The starting design is a helical minibinder of 83 residues, set against a PF08818 domain protein (the sequence shown may be just one domain of it).

Target: MKPKKDNTDSKKKMEFGTEAVAEVFYNYPERMRTKLLFLRQLIFDTAAKTESVGPLEETLKWGEPSYLTSQTKSGSTIRIHHRESQGDEYGIYFNCQTSLIAQFKKKYGKKFHFEGNRSIIFKQNEPIPVKELQDCISLALTYHRSKSNH

Starting binder: QEEFKLTAEDLRAMLDDQQDYFYTEEGQRMIAAAESGNEAEVLAIVKKNADDDTSDEDVELMADAMFRAIRSGGALRFRRRRR

In silico complex, binder last:
């Protein structure tokens, strides 16, 4: 008897850090999953081109896909997520105890929709300012390295 | 340049933002631990979930605030979902 295959098999072949992370991406509505996979790729691309960041660890924190510089400890955790209560919105989240959001507001206050002291929020149909977002990601991924450049 | 301390208001906002978490198995374990008075288990779960650049002091503050918020009924609206 052959087991029935479904779309979950092809999704598990995406190279997520854990099966738990893969399941979270699977459970997003398809429109939001596409957007969150794009953010995920921007985070990995930015890490790869930014010196001293090294490989990222992908895991869940508070049930949300999270990206850590666990090997180099160069940065601050970045999270991405969509909640059903957000409707057509999704976001990228930073540690509220850092100065990151304050820095981003100063550099890009008119480019992004900020919510509180920890998040940049996008609407489904909104084009992402990719260059500016990659700069924000790189600042987060090197947040603790900038102190060592004295 | 400045790093901000985590406040009780920040934790309340995080609880509201983390509604889906409390329906997960790990979230339910935290609720059960807090309700049974198991501070050490709440701390362990919070430490696992805190951003990796959060100080030990702030992790402890977060865990204490979470423990108290859950026991005071702050997580009551995160009951198990109906099918």
């Amino acid at each position: 008897m052959k087991p029935k295959k479904d779309n979950t098999d092809s999704k598990k072949k995406m190279e997520f850090g854990t099966e738990a992370v893969a399941e979270v991406f699977y459970n997003y509505p398809e429109r939001m999953r596409t957007k969150l996979l794009f953010l995920r790729q921007l985070i990995f691309d930015t890490a790869a081109k930014t010196e001293s960041v090294g490989p990222l660890e992908e895991t869940l924190k508070w049930g949300e896909p999270s990206y850590l510089t666990s090997q180099t400890k160069s940065g601050s955790t970045i999270r991405i997520h969509h909640r059903e209560s957000q409707g057509d919105e999704y976001g990228i989240y930073f540690n509220c105890q850092t100065s990151l959001i304050a820095q981003f507001k100063k550099k890009y206050g008119k480019k992004f929709h900020f919510e509180g002291n920890r998040s940049i929020i996008f609407k489904q149909n909104e084009p992402i300012p990719v260059k500016e977002l990659q700069d924000c990601i790189s600042l987060a991924l090197t947040y603790h390295r900038s102190k060592s450049n004295h | 340049q400045e790093e901000f301390k985590l406040t009780a208001e920040d934790l309340r906002a995080m609880l509201d933002d983390q509604q889906d978490y409390f329906y997960t198995e790990e979230g339910q374990r935290m609720i059960a631990a807090a309700e049974s008075g198991n501070e050490a288990e709440v701390l362990a779960i919070v430490k696992k979930n805190a951003d990796d650049d959060t100080s030990d002091e702030d992790v402890e503050l977060m865990a204490d605030a979470m423990f108290r918020a859950i026991r005071s009924g702050g997580a009551l609206r995160f009951r198990r979902r109906r099918r």

The binder gathers Gln18, Tyr21, Met30, Val46, Asn49 and Met66 around the target's Trp62. An acidic loop, Asp51 to Asp53, lies against the target's Ser76, Thr77, Arg79 and Asn95, while the binder's N-terminal tail runs past target Gln97.

Every structure and every effect on binding here comes from computation, not from a laboratory test. Each round makes one or more swaps in the binder and compares the result with the template, the best design so far. Swaps carry forward only when they improve on it.

Problem 1. Binder Asp51 rests against target Thr77 and Asn95 and forms a salt bridge with Arg79. Binder Met62 only grazes target Trp62. What happens to predicted binding with Asp51Glu and Met62Gln?

Solution. Binding probably deteriorates. Glu51 bridges to both target Arg79 and Arg118 but leaves Thr77, and Gln62 still just grazes Trp62. Binder Asp52 and Asp53 lose hydrogen bonds to target Thr77 and Ser76. The loop may be displaced, though this round cannot separate the two swaps.

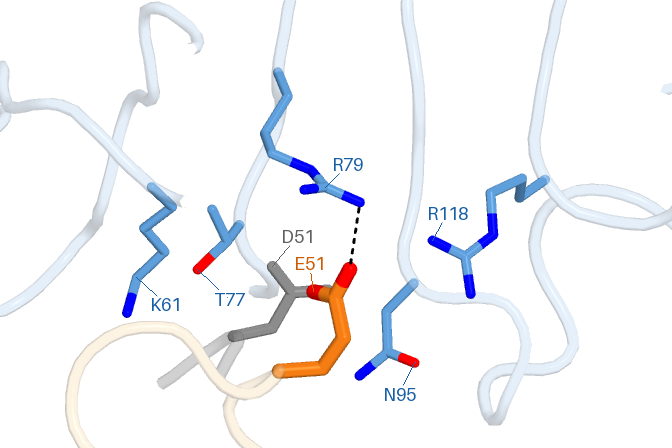
Asp51Glu near target Thr77, Arg79, Asn95 and Arg118, with the old side chain gray, the new one orange and target residues blue. Each close-up shows one of several predicted models, with close polar atoms joined by dashes; some don't hold up in repeat predictions, and the text doesn't count them.

Problem 2. Binder Phe4 lies against target Gln97, their backbones hydrogen bonded, and binder Gln18 touches target Trp62. Is any binding benefit expected from Phe4Arg with Gln18Arg?

Solution. Yes, a predicted benefit, and this becomes the template. Arg4 keeps the backbone pairing and adds hydrogen bonds to target Gln97 and the backbone of Cys96. Arg18 stays on Trp62, though close to the like charges of target Arg79 and Arg118. A better secured tail is a plausible reason, but the swaps arrive together.

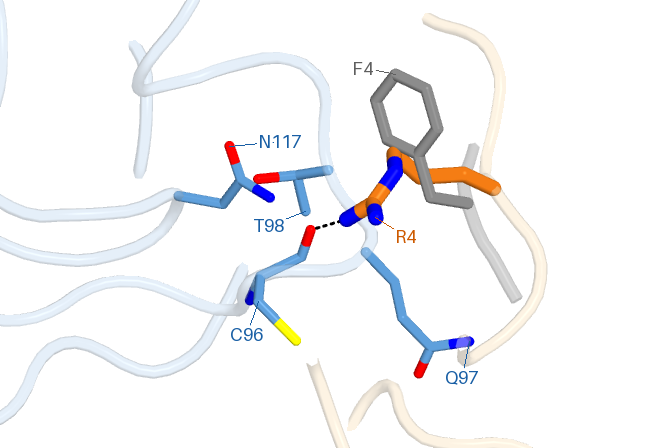
Phe4Arg beside target Cys96, Gln97, Thr98 and Asn117.

Problem 3. Binder Asp17 forms salt bridges with target Arg83 and Arg118. Binder Asp51 pairs with target Arg79, touches Thr77 and now hydrogen bonds to Asn95. Does the model favour or disfavour Asp17Leu with Asp51Phe?

Solution. It disfavours them. Leu17 has no lasting contact, and Phe51 lies against target Thr77, Phe94 and Asn95 without the salt bridge. Removing both acids from an arginine-rich surface probably costs more than the ring returns, although either swap could be responsible.

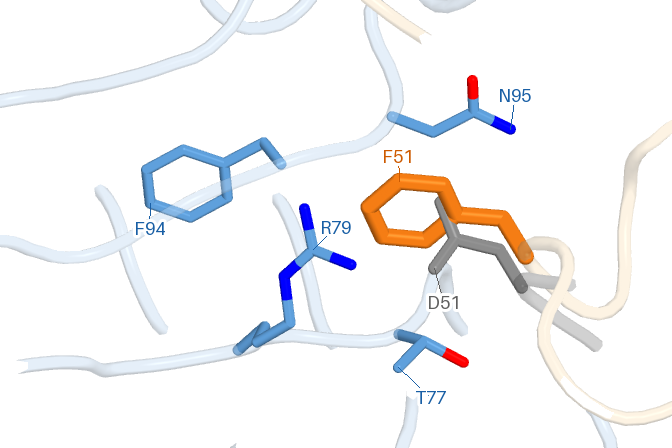
Asp51Phe among target Thr77, Arg79, Phe94 and Asn95.

Problem 4. Binder Asp17 pairs with target Arg83 and Arg118. Is the Asp17Glu variant predicted to lose affinity?

Solution. No, modelled affinity is preserved. Glu17 bridges only to Arg118, which suggests that the link to target Arg83 is dispensable while an acid remains here.

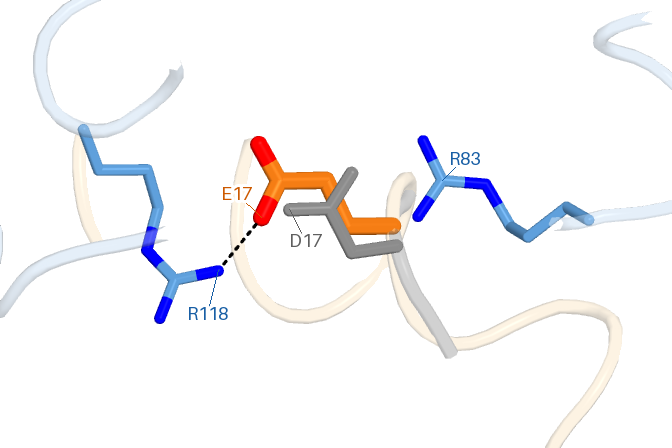
Asp17Glu with target Arg83 and Arg118.

Problem 5. Binder Glu3 makes only glancing contact with target Gln97, His144 and Lys147. Could you say whether Glu3Val is a favourable change for predicted binding?

Solution. Yes, it is computed to be favourable, and it joins the template. Val3 settles against target Gln97, while binder Gln1 gains a hydrogen bond to target Gln103 and backbone pairing with Tyr143. Valine suits an extended backbone and may help the tail lie along the target. The gain comes even though binder Asp17 loses its salt bridge to target Arg83.

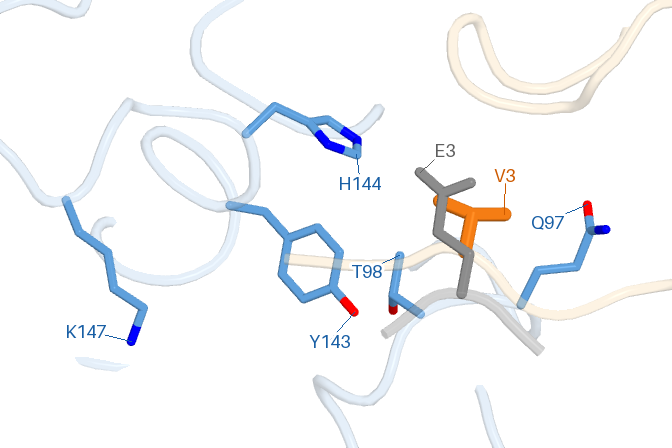
Glu3Val near target Gln97, Tyr143, His144 and Lys147.

Problem 6. Binder Met66 sits against target Trp62. What does Met66Phe do to predicted binding?

Solution. Nothing notable; modelled binding holds steady. Phe66 touches Trp62 too, but binder Val46 no longer does, so the ring may simply trade one hydrophobic contact for another.

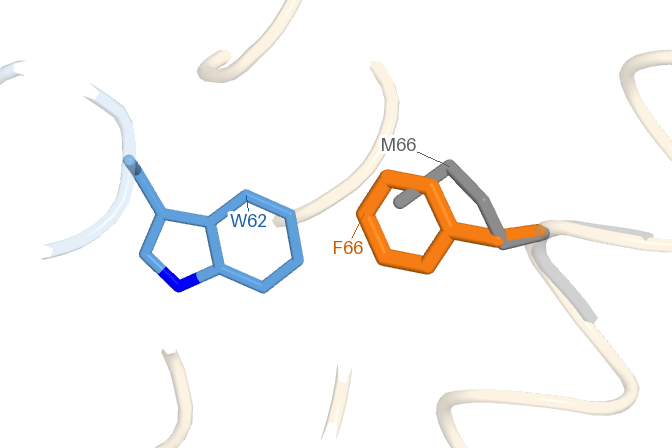
Met66Phe beside target Trp62.

Problem 7. Binder Glu2 hydrogen bonds through its backbone to target Tyr143, and binder Val3 leans on target Gln97. How does predicted binding respond to Glu2Lys and Val3Thr?

Solution. It probably stays level. Both contacts survive. A backbone bond needs no particular charge, and threonine has much the same branched shape as valine, which may explain the tolerance.

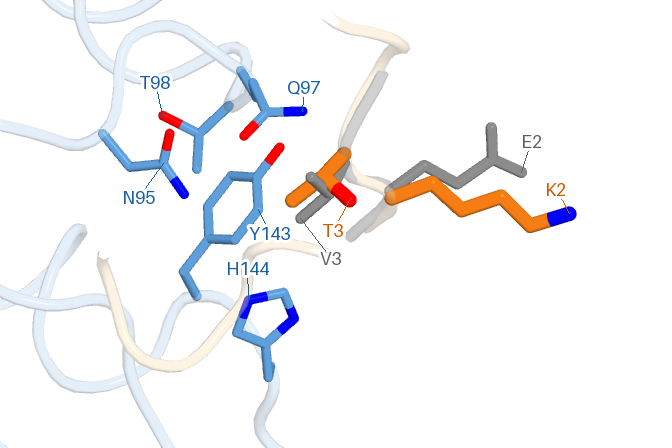
Val3Thr and Glu2Lys near target Gln97, Thr98, Tyr143 and His144.

Problem 8. Binder Gln1 hydrogen bonds to target Gln103 and lies against Tyr143, pairing with its backbone. Binder Leu61 has no consistent target contact. Is there any predicted benefit from Gln1Gly with Leu61Ala?

Solution. No benefit and no harm are predicted. Gly1 loses the side-chain contacts but keeps the backbone pairing and adds a hydrogen bond to target His144. Ala61 stays clear of the target. The tip of the tail seems able to manage with its backbone alone.

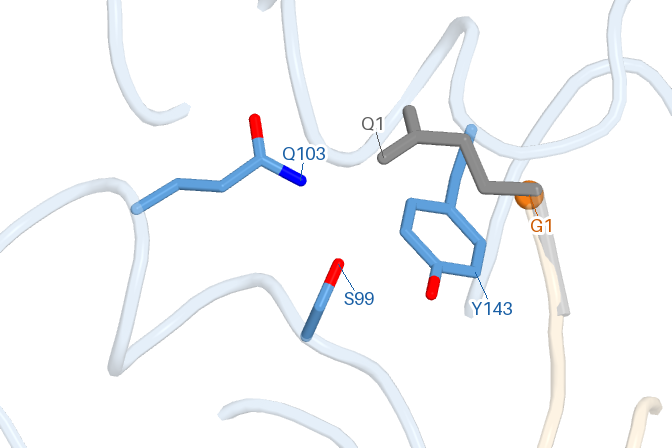
Gln1Gly near target Ser99, Gln103 and Tyr143.

Problem 9. Binder Arg18 touches target Trp62, close to the positive Arg79 and Arg118. Would Arg18Phe favour or disfavour modelled binding?

Solution. It does neither in the prediction. Phe18 keeps the Trp62 contact and removes the crowding of like charges. Apparently that repulsion costs little, or its relief is offset by something the contacts do not show.

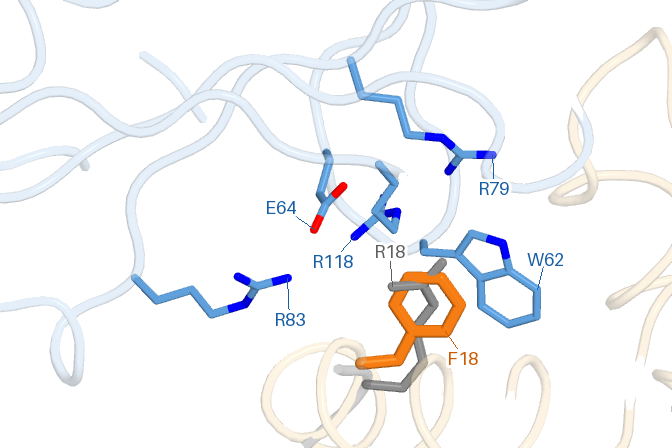
Arg18Phe with target Trp62, Glu64, Arg79 and Arg118.

Problem 10. Binder Tyr23, in the first helix, has no persistent contact with the target. Does Tyr23Phe lower the computed affinity?

Solution. No, it is predicted to hold. Phe23 is also away from the interface, so the missing hydroxyl presumably has little to contribute.

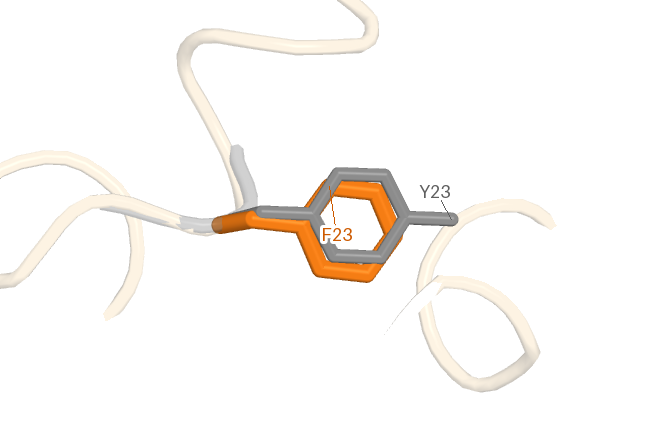
Tyr23Phe, with no target residue near enough to draw.

Problem 11. Binder Asp51 touches target Thr77 and Asn95 and bridges to Arg79. Is Asp51Glu, by itself, favourable for predicted binding?

Solution. It comes out neutral. Glu51 keeps Arg79 and Asn95, although neighbouring binder residues lose contacts with target Lys61 and Leu68. This hints that Met62Gln, or the combination, caused the decline in round 1, but the template has changed since then.

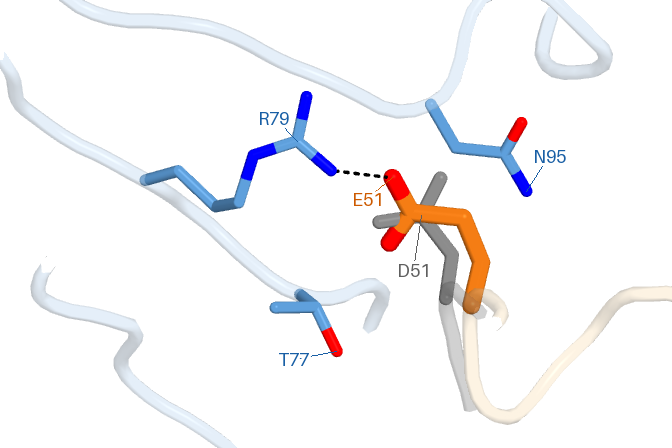
Asp51Glu with target Thr77, Arg79 and Asn95.

Problem 12. Binder Leu6 rests on target Gln97. What is Leu6Tyr expected to do to binding?

Solution. Predicted binding is essentially unchanged. The larger Tyr6 reaches target Cys96 as well as Gln97, and binder Thr54 and Met62 pick up contacts with target Gln97 and Trp62. The contacts do not explain why this brings no gain.

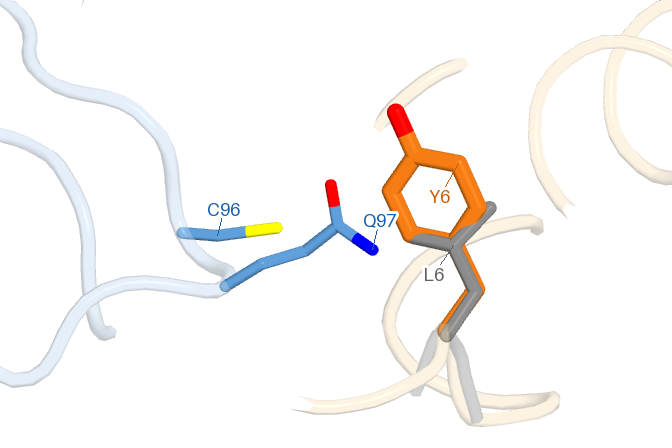
Leu6Tyr beside target Cys96 and Gln97.

Problem 13. Binder Asp10 touches target Cys96 and hydrogen bonds to Asn117. Binder Asp52 lies against target Leu68 and hydrogen bonds to the side chain and backbone of Thr77. What happens to predicted binding with Asp10Pro and Asp52Gln?

Solution. It probably deteriorates. Pro10 loses touch with the target. Gln52 gains hydrogen bonds to target Thr69 and Gly75 but gives up some with Thr77, and binder Gln1 comes away from target Gln103 and Tyr143. Proline may disturb the first helix and the tail before it, though Gln52 cannot be cleared of blame.

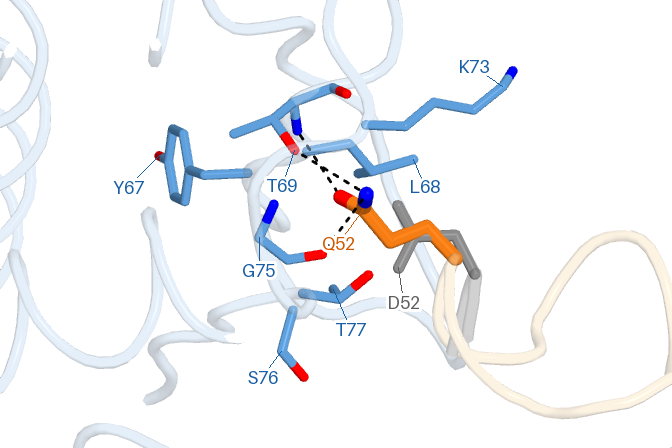
Asp52Gln among target Leu68, Thr69, Gly75, Ser76 and Thr77.

Problem 14. Binder Gln1 engages target Gln103 and Tyr143, and binder Met66 touches target Trp62. Is any benefit predicted from Gln1Gly with Met66Phe?

Solution. The model finds neither benefit nor harm. Gly1 retains the backbone pairing with Tyr143, Phe66 stays on Trp62, and binder Arg18 gains a salt bridge to target Glu64. Both swaps were tolerated before, and they seem equally tolerable together.

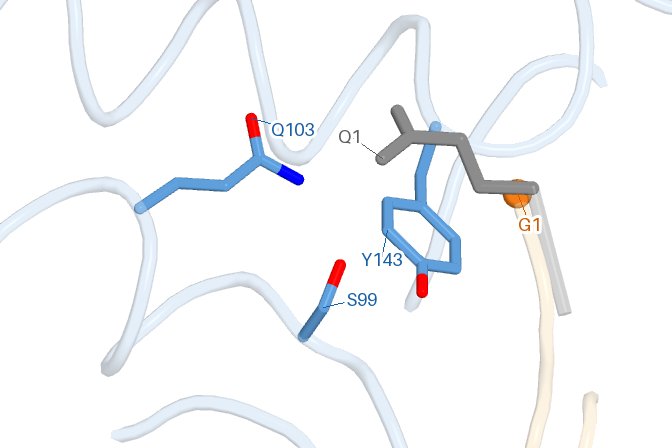
Gln1Gly beside target Ser99, Gln103 and Tyr143.

Problem 15. Binder Arg4 hydrogen bonds to the backbone of target Cys96, and both touches and hydrogen bonds to Gln97. Does Arg4Leu favour or disfavour predicted binding?

Solution. It is computed to disfavour binding. Leu4 keeps the Gln97 contacts but has no side-chain donor for Cys96, and binder Thr54 loses its hydrogen bond to Gln97. Arginine's long polar reach appears to matter, which supports a role for Phe4Arg in round 2.

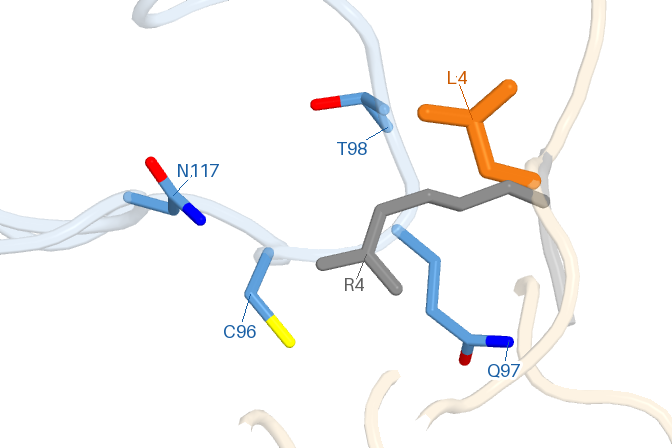
Arg4Leu near target Cys96, Gln97, Thr98 and Asn117.

Problem 16. Binder Asp51 bridges to target Arg79 and touches Thr77 and Asn95, while binder Met66 meets target Trp62. Is a variant with Asp51Tyr and Met66Phe predicted to lose affinity?

Solution. No, computed affinity is preserved. Tyr51 lies against target Thr77, Phe94 and Asn95, hydrogen bonding to Arg79 and the Phe94 backbone, and Phe66 remains on Trp62. The new bonds may offset the missing salt bridge and lost contacts with target Lys61 and Leu68. Phe51 in round 3 had no hydroxyl to offer.

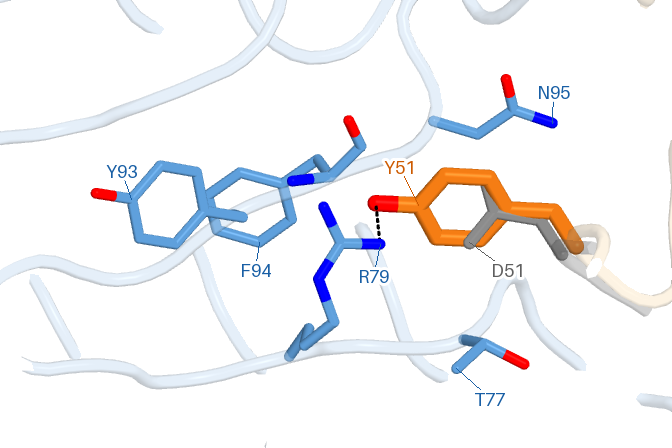
Asp51Tyr among target Thr77, Arg79, Phe94 and Asn95.

Problem 17. Binder Arg18 lies on target Trp62, near Arg79 and Arg118. Would you call Arg18Lys favourable for modelled binding?

Solution. It is predicted to be neutral. Lys18 still touches Trp62, without the close approach to the target's arginines. As with phenylalanine, keeping that contact may be enough.

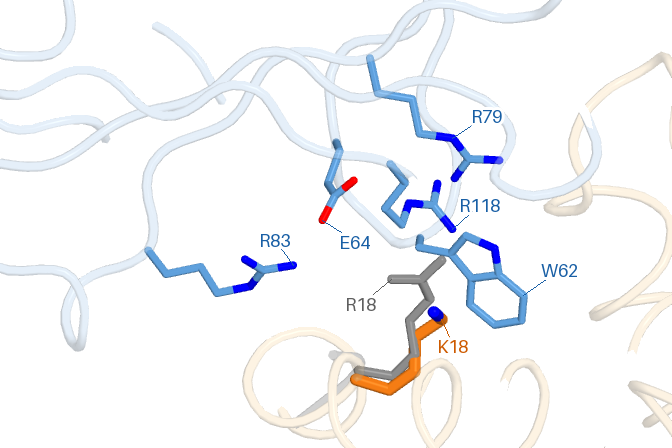
Arg18Lys with target Trp62, Glu64, Arg79 and Arg118.

Problem 18. Binder Glu2 holds target Tyr143 through a backbone hydrogen bond. What does Glu2Val do to predicted binding?

Solution. Modelled binding holds steady. Val2 makes the same bond, as Lys2 did, so the side chain here probably matters little.

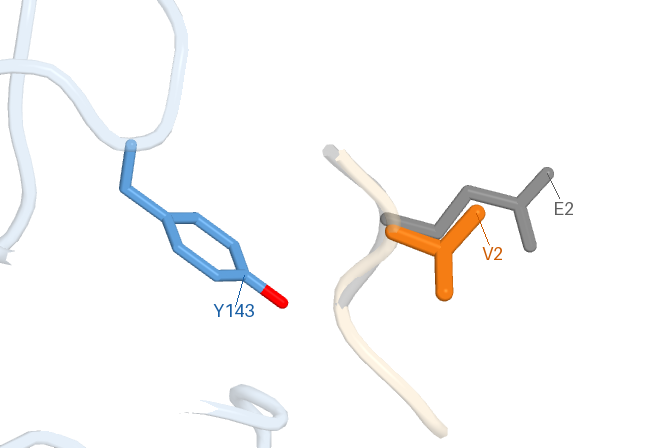
Glu2Val beside target Tyr143.

Problem 19. Binder Gln1 contacts target Gln103 and Tyr143, and binder Arg18 touches target Trp62. What becomes of predicted binding with Gln1Ser and Arg18Tyr?

Solution. It probably stays level. Ser1 exchanges the old contacts for a backbone hydrogen bond to target His144, and Tyr18 lies against Trp62. Both positions again look permissive, with even the backbone pairing at position 1 replaceable.

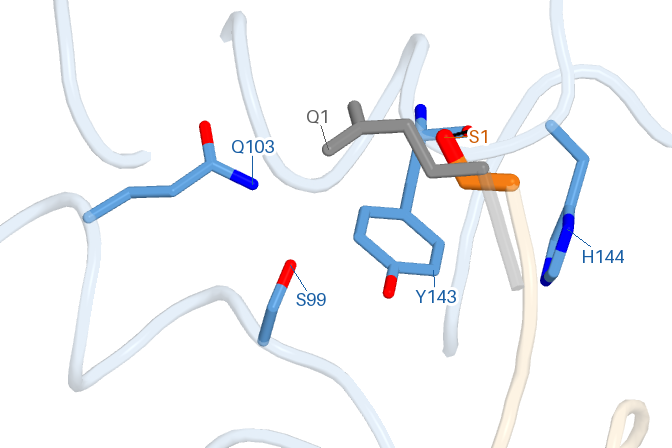
Gln1Ser near target Ser99, Gln103, Tyr143 and His144.

The best design is the template from round 5, carrying Glu3Val, Phe4Arg and Gln18Arg. It is predicted to bind far better than the starting design, and its interface is modelled with confidence.

Final binder: QEVRKLTAEDLRAMLDDRQDYFYTEEGQRMIAAAESGNEAEVLAIVKKNADDDTSDEDVELMADAMFRAIRSGGALRFRRRRR

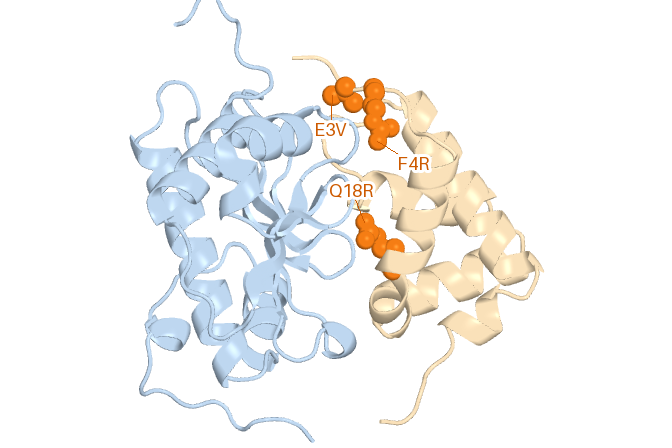
The whole final complex, with the target pale blue, the binder pale orange and side chains that differ from the start as orange spheres.

Against this target, the predictions favour a binder tail lying along Cys96, Gln97 and Tyr143. Binder position 3 does well with a small branched residue, valine or threonine, and position 4 with arginine, which reaches the Cys96 backbone where leucine and phenylalanine do not. Positions 1 and 2 accept varied side chains.

Target Trp62 stays surrounded by binder positions 18, 21, 30, 46, 49 and 66. Of those tested, position 18 accepts long basic or aromatic residues and position 66 methionine or phenylalanine, with no predicted gain over the template from the alternatives.

The target's arginines are matched by an acid at binder position 17 and by an acid or a hydrogen-bonding tyrosine at 51. Binder Asp10, Asp52 and Asp53 supply hydrogen bonds to target Asn117, Thr77 and Ser76. The predictions argue against leucine at position 4, against making both 17 and 51 purely hydrophobic, and against pairing Asp10Pro with Asp52Gln or Asp51Glu with Met62Gln.